Client: The target is a putative metal-binding domain-containing protein from Undibacterium: MAFAFPSFFHAVSSFFQAQEKIPCFHCDEKMKKNNALMAVFNGESHPVCCHGCLAVLQTIERNGLVSQYLLTKVPASESAGSV

The starting antibody Fv is: VH: EVQLVQSGAEVKKPGESLKISCKGSGYSFTRDGIGWVRQMPGKGLEWMGYIEPSNSETRYSEKFKVQVTISADKSISTAYLQWSSLKASDTAMYYCARQPTWGGLSGFLYVWGQGTLVTVSS VL: DIVMTQTPLSLSVTPGQPASISCRSSQSLVNENDIQYLHWYLQKPGQSPQLLIYEGSYRLSGVPDRFSGSGSGTDFTLKISRVEAEDVGVYYCMQSLQEPLTFGQGTKVEIK

Predicted starting complex, target first:
Amino acid sequence: MAFAFPSFFHAVSSFFQAQEKIPCFHCDEKMKKNNALMAVFNGESHPVCCHGCLAVLQTIERNGLVSQYLLTKVPASESAGSV
Amino acid sequence: EVQLVQSGAEVKKPGESLKISCKGSGYSFTRDGIGWVRQMPGKGLEWMGYIEPSNSETRYSEKFKVQVTISADKSISTAYLQWSSLKASDTAMYYCARQPTWGGLSGFLYVWGQGTLVTVSS
Amino acid sequence: DIVMTQTPLSLSVTPGQPASISCRSSQSLVNENDIQYLHWYLQKPGQSPQLLIYEGSYRLSGVPDRFSGSGSGTDFTLKISRVEAEDVGVYYCMQSLQEPLTFGQGTKVEIK
Repeated sequence: MAFAFPSFFHAVSSFFQAQEKIPCFHCDEKMKKNNALMAVFNGESHPVCCHGCLAVLQTIERNGLVSQYLLTKVPASESAGSV
Repeated sequence: EVQLVQSGAEVKKPGESLKISCKGSGYSFTRDGIGWVRQMPGKGLEWMGYIEPSNSETRYSEKFKVQVTISADKSISTAYLQWSSLKASDTAMYYCARQPTWGGLSGFLYVWGQGTLVTVSS
Repeated sequence: DIVMTQTPLSLSVTPGQPASISCRSSQSLVNENDIQYLHWYLQKPGQSPQLLIYEGSYRLSGVPDRFSGSGSGTDFTLKISRVEAEDVGVYYCMQSLQEPLTFGQGTKVEIK
């Protein structure tokens, strides 16, 4: 597969990829990817913006409320679609 | 990174009305409830009640149920605490905080506003 | 209402020494899943309260590990293994098992 690299722009992108913003899994606050805390919730790792949101997810899971939470949550992909 | 910003300090006289605000920003306002906490000068913390902004459901501590009104306008991500007729005993610091309330479970208060000082004197 | 009683109400600590704060509830704070609905807050001078410990013993990950919570049912303890100057303020326990949510009276911690 021979395809041209139209520019060197992509060779620099790894230097700046920590600048991308992503939404907090709980509250949808946009945050820099390298600033995110990671919460294990429902068997998966999810980015959260702060220690408080991490604690909320953990207490929801410990209280057996995961299914109720997921049914009421706005999907992160829909809220994170804008830059 | 400030998520809850409360309105400024108020100096009022007994009998006047007042509505103070707690504006959420930078997060999805309807994901959590907003709780209100009173701290009288030199005293401890008292939970007053909360509102779930997604459906406007409110809960009150019985002590405060007829004293204040808790409300929210989710279109501007703002919760309110309101008095129809202030008393000198309403002099206090008032905090709002994010409060998770899933499945009817009242939760801990984990992100706090900076507080609004209300002074009521004649 | 669930009554929360803190002891002591005031504590003066030499820097680097341990501190221990007790919180007692008028009824059990544990649910059927063994979850302790007891939380600890610190209010530093001139600041809003901040959450330190939730559900009895879980430390927020940004809170220094010199803070620990323990307890069972109606009796809970917050320990600071080595008190530092930044730990001064008023500590509150709070229950969230049932409404109204209720706080203890607070324990003022200061350095002597």

Consultant: Every structure and binding outcome here is a computational prediction, not an experimental measurement.

Client: Numbering the binder's heavy (HC) and light (LC) chains each sequentially, the first change is LC Ile35Val. The isoleucine rests against target Arg62 and Asn63. Can this design out-bind the starting one?

Consultant: No, it is predicted to tie. Valine reaches both residues, so the extra carbon seems dispensable. The start remains the working design.

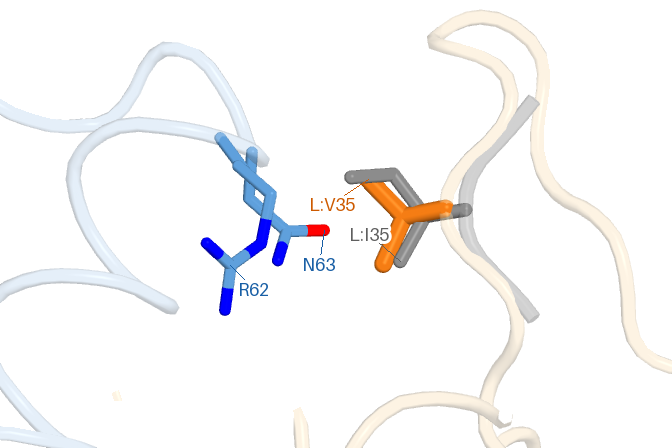
LC Ile35Val beside target Arg62 and Asn63, with the old side chain gray, the new one orange and target residues blue. These views use one predicted model apiece and draw its polar contacts as dashes; the text goes by what most predictions agree on, which may be fewer bonds.

Client: LC Ser61 hydrogen-bonds to target His51. Does Ser61His do anything to binding?

Consultant: Not really, it is modelled as neutral. Histidine packs against His51 and bonds to it through both backbone and side chain, without evident benefit. Serine stays.

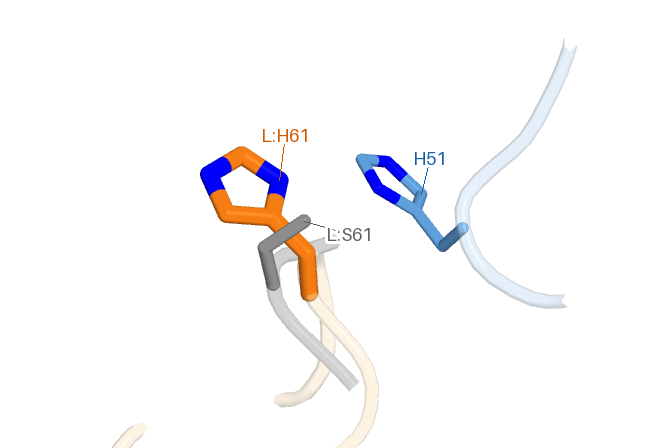
LC Ser61His with target His51.

Client: LC Tyr58, in CDR-L2, lies against target Arg62. True or false: with Tyr58Gln, the antibody no longer binds as well.

Consultant: False; predicted binding improves, and this becomes the working design. Glutamine still touches Arg62. Elsewhere, HC Arg31 gains a hydrogen bond to target Thr72, LC Glu55 gains one to target Asn63, and HC Leu105 meets target Leu65, while LC Ile35 leaves Asn63. A slimmer, flexible side chain may let the interface settle better.

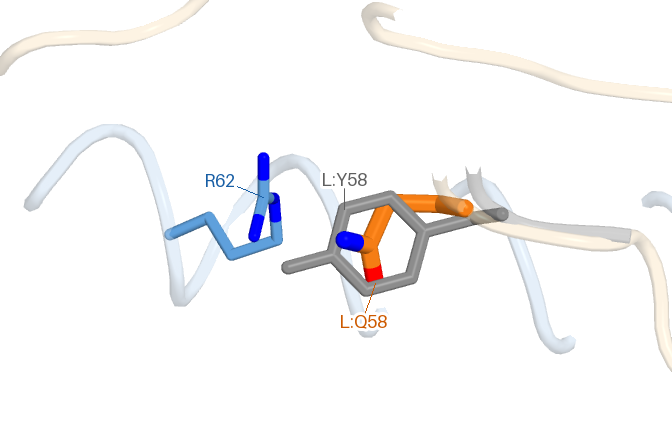
LC Tyr58Gln with target Arg62.

Client: LC Glu55 forms a salt bridge with target Arg62 and hydrogen bonds with target Thr59 and Asn63. Is the Glu55Met design a poorer binder?

Consultant: Yes, it is expected to be poorer. Methionine keeps only the packing against Thr59, and HC Arg31 loses its bond to target Thr72. A nonpolar side chain probably leaves this polar patch unsatisfied.

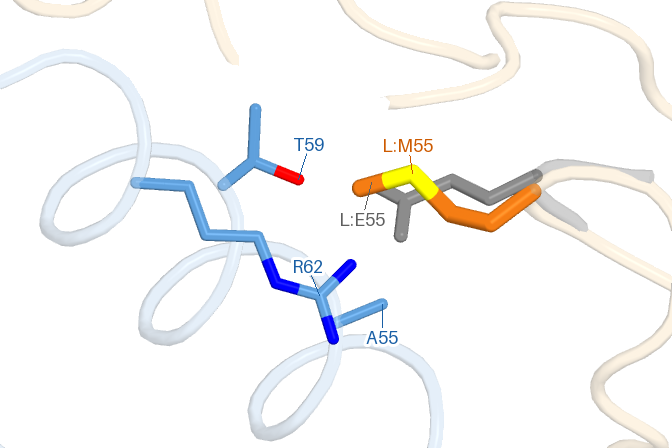
LC Glu55Met with target Ala55, Thr59 and Arg62, the old binder superimposed on the new pose.

Client: HC Tyr110, in CDR-H3, hydrogen-bonds to target His26 and covers target Gly52, Cys53 and Val56. Is Tyr110Arg a neutral change?

Consultant: No, it is computed to be detrimental. The arginine cannot be placed reliably, so its contacts offer no explanation.

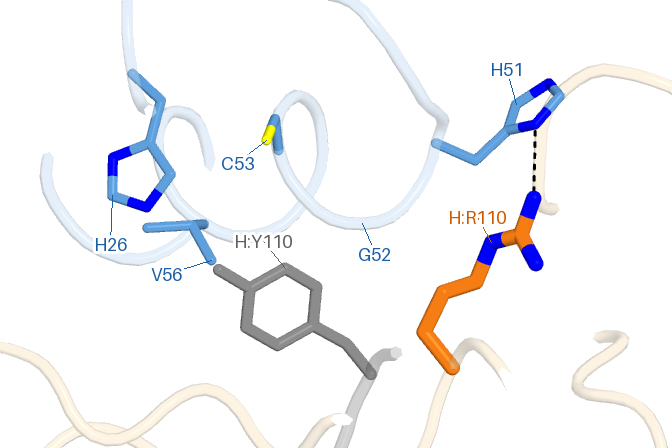
HC Tyr110Arg with target His26, His51, Gly52, Cys53 and Val56.

Client: HC Pro100, also in CDR-H3, only grazes target Val56. Can Pro100Leu out-bind the working design?

Consultant: Yes, the prediction is that it can, so the change is kept. Leucine packs against target Val56 and Thr59, and HC Trp102 gains target Leu65 and Gln68, though LC Glu55 loses its hydrogen bond to Thr59. Leucine likely fills space along the helix that proline cannot reach.

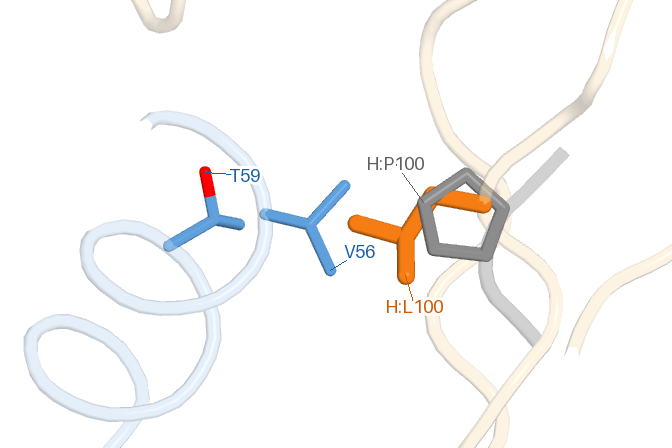
HC Pro100Leu with target Val56 and Thr59.

Client: With that leucine present, HC Tyr110 still touches target His26, Gly52, Cys53 and Val56. Does Tyr110Arg do anything to binding here?

Consultant: Yes, it greatly weakens predicted binding. Arginine contacts Gly52 and Val56 and bonds to the Gly52 backbone, but loses Cys53 and His26. HC Asp32 also loses its bond to His26, and gains elsewhere do not compensate. This patch seems to suit a flat ring better than a flexible, charged chain.

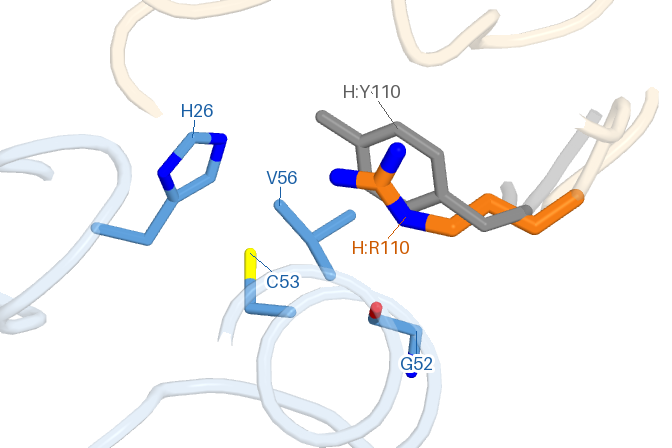
HC Tyr110Arg with target His26, Gly52, Cys53 and Val56.

Client: HC Tyr27, in CDR-H1, just brushes target Asp28. True or false: with Tyr27Arg, binding falls below the working design's.

Consultant: False; it is predicted to bind just as well. Arginine finds no lasting partner despite the nearby acid, suggesting this side chain contributes little. Tyrosine stays.

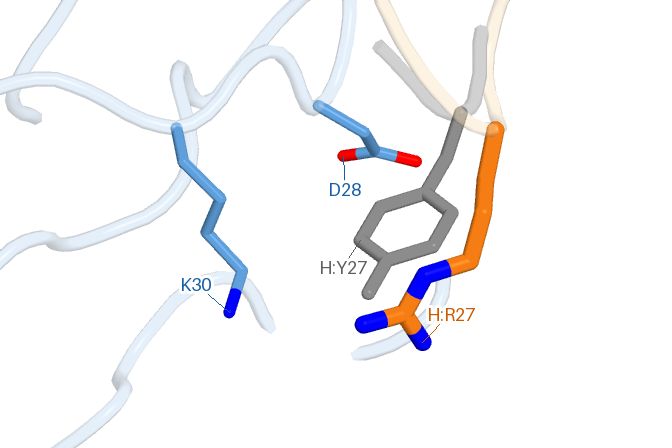
HC Tyr27Arg with target Asp28 and Lys30.

Client: LC Leu60 sits against target His51. Does Leu60Tyr make a poorer binder?

Consultant: Yes, a poorer one in the model. Tyrosine keeps His51, reaches target Gly52 and Ala55, and bonds to the Gly52 backbone. Among other shifts, however, HC Ser28 and Tyr110 lose hydrogen bonds to target Cys27 and His26, respectively. The larger ring may nudge the target into a less favorable fit, though those losses need not be the cause.

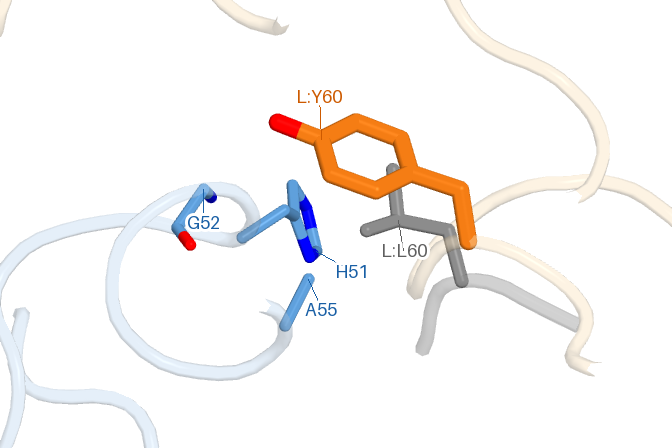
LC Leu60Tyr with target His51, Gly52 and Ala55.

Client: LC Glu55 currently pairs with the charge of target Arg62 and hydrogen-bonds to target Asn63. Is Glu55Gln neutral for binding?

Consultant: No, the predicted effect is detrimental. Glutamine touches target Thr59 and hydrogen-bonds to Arg62, but the salt bridge and Asn63 bond are gone. Since both methionine and this near match in shape do worse, the negative charge probably matters.

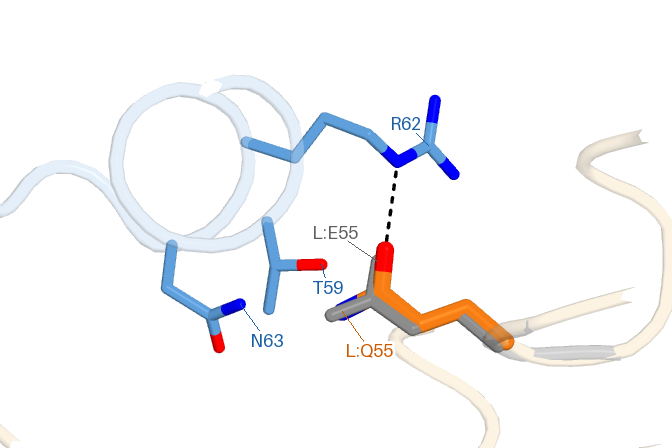
LC Glu55Gln with target Thr59, Arg62 and Asn63.

Client: LC Tyr37, in CDR-L1, now makes only faint contact with target Asn63. Can Tyr37Phe out-bind the working design?

Consultant: No, the computed result is a tie. Phenylalanine has no stable target contact, so the hydroxyl apparently adds little. The change is not kept.

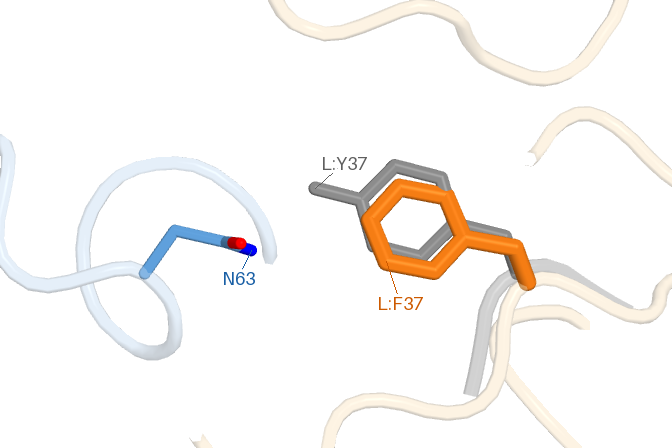
LC Tyr37Phe with target Asn63.

Client: HC Gly26 scarcely reaches target Glu29. Does Gly26Arg affect binding at all?

Consultant: Not really, it is predicted to be neutral. Arginine only skims target Glu29 and Lys30, forming no salt bridge. The hydrogen bonds from HC Ser28 to target Cys27 and HC Tyr110 to target His26 disappear, suggesting they are not essential. Glycine stays.

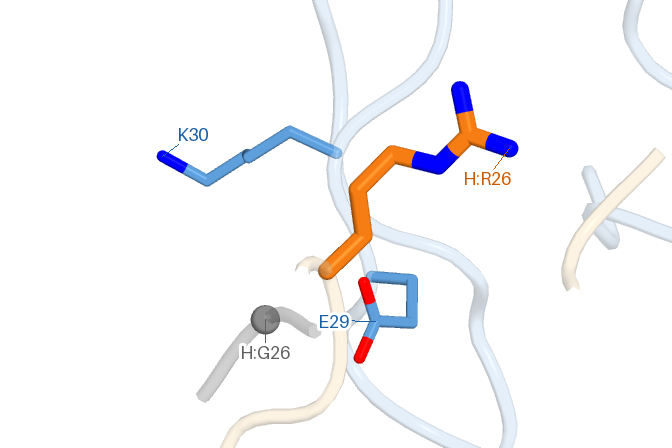
HC Gly26Arg with target Glu29 and Lys30.

Client: HC Ser54, in CDR-H2, has no consistent contact with the target. True or false: with Ser54Asp, the antibody binds less well.

Consultant: False; modelled binding is just as good. Aspartate also finds no partner, probably being too distant to matter. The working design stands.

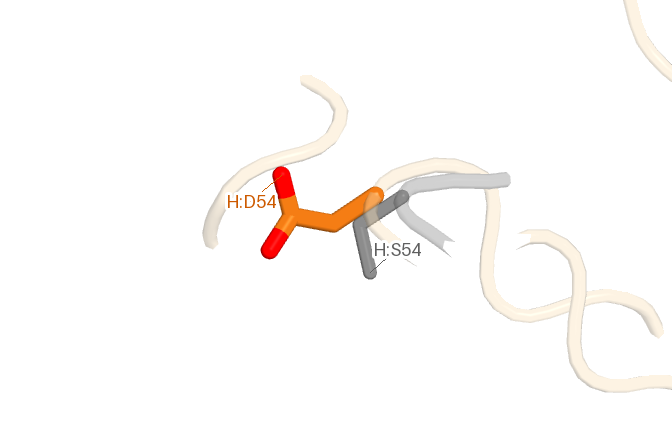
HC Ser54Asp, with no target residue near enough to draw.

Client: Back to HC Tyr110, bonded to target His26 and lying over target Gly52, Cys53 and Val56. Is Tyr110Phe a poorer binder?

Consultant: No, it is expected to be equivalent. Phenylalanine retains only Gly52 and Val56. Taken with the arginine designs, this suggests the ring matters more than the hydroxyl. Tyrosine is retained.

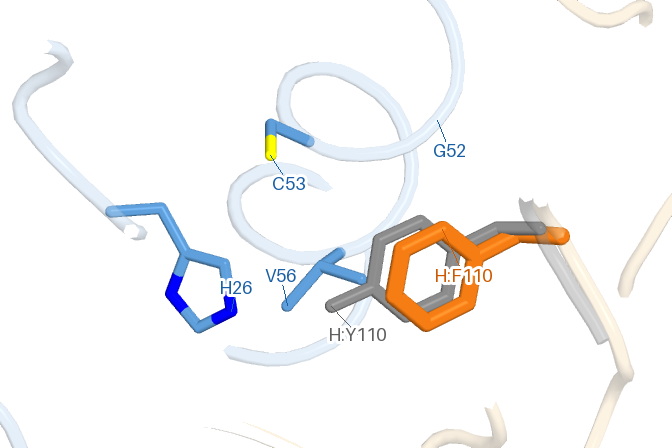
HC Tyr110Phe with target His26, Gly52, Cys53 and Val56.

Client: LC Ser61 now bonds to target His51 through both backbone and side chain. Is Ser61Glu a neutral change?

Consultant: No, it harms predicted binding. Glutamate keeps the backbone bond and touches target His51 and Leu54, but lacks the side-chain bond. Serine and histidine both supply that bond, so its loss, or placing a charge beside leucine, may be the cost.

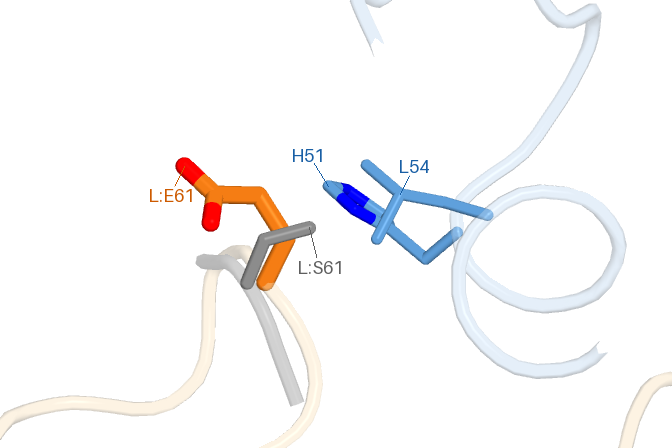
LC Ser61Glu with target His51 and Leu54.

Client: LC Tyr37 still only brushes target Asn63. Can Tyr37Glu out-bind the working design?

Consultant: Yes, it is predicted to, and the change is kept. Glutamate itself holds no lasting target contact, but LC Asn31 and Asn33 gain hydrogen bonds to Asn63, while HC Trp102 loses target Thr72. The benefit looks indirect: replacing the ring that tyrosine and phenylalanine share may let CDR-L1 approach Asn63.

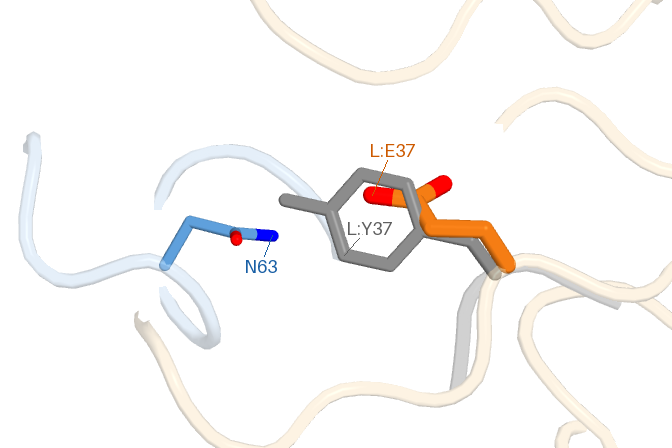
LC Tyr37Glu with target Asn63.

Client: Which design is best overall?

Consultant: The one combining HC Pro100Leu, LC Tyr37Glu and LC Tyr58Gln. It is predicted to bind far better than the start, with moderate confidence in the modelled interface. Its sequence is: VH: EVQLVQSGAEVKKPGESLKISCKGSGYSFTRDGIGWVRQMPGKGLEWMGYIEPSNSETRYSEKFKVQVTISADKSISTAYLQWSSLKASDTAMYYCARQLTWGGLSGFLYVWGQGTLVTVSS VL: DIVMTQTPLSLSVTPGQPASISCRSSQSLVNENDIQELHWYLQKPGQSPQLLIYEGSQRLSGVPDRFSGSGSGTDFTLKISRVEAEDVGVYYCMQSLQEPLTFGQGTKVEIK

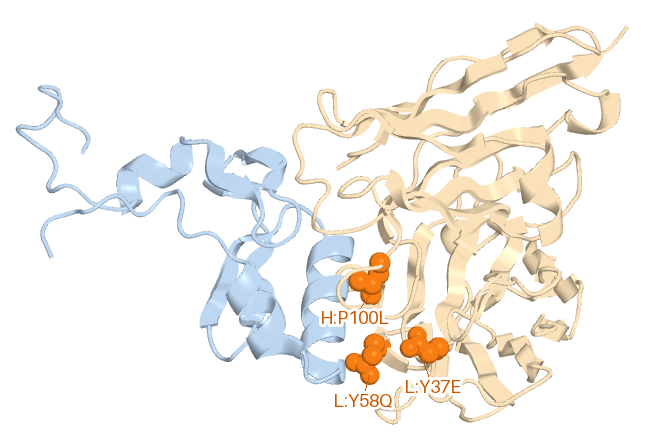
The final complex, with the target pale blue, the binder pale orange and side chains that differ from the start as orange spheres.

Client: What does this target want from a binder?

Consultant: The predictions favor a hydrophobic CDR-H3 against the target's helices. That means leucine at HC 100 for target Val56 and Thr59, and an aromatic ring at HC 110 over target Gly52 and Val56. HC Trp102, Leu105 and Phe108 extend the cover across target Ala55, Ile60, Leu65 and Tyr69, while HC Ser28, Arg31 and Asp32 hold the target's His26–Cys27 loop, though no change tests these binder residues.

Around that core, the predictions favor polar partners: glutamate at LC 55 for target Arg62, glutamine over tyrosine at LC 58, and serine or histidine at LC 61 for target His51. Glutamate at LC 37 seems to help neighboring asparagines reach target Asn63.

They disfavor arginine at HC 110, removing the charge at LC 55, a bulky tyrosine at LC 60 and glutamate at LC 61. The charges tried at the fringe, at HC 26, 27 and 54, bring no predicted gain.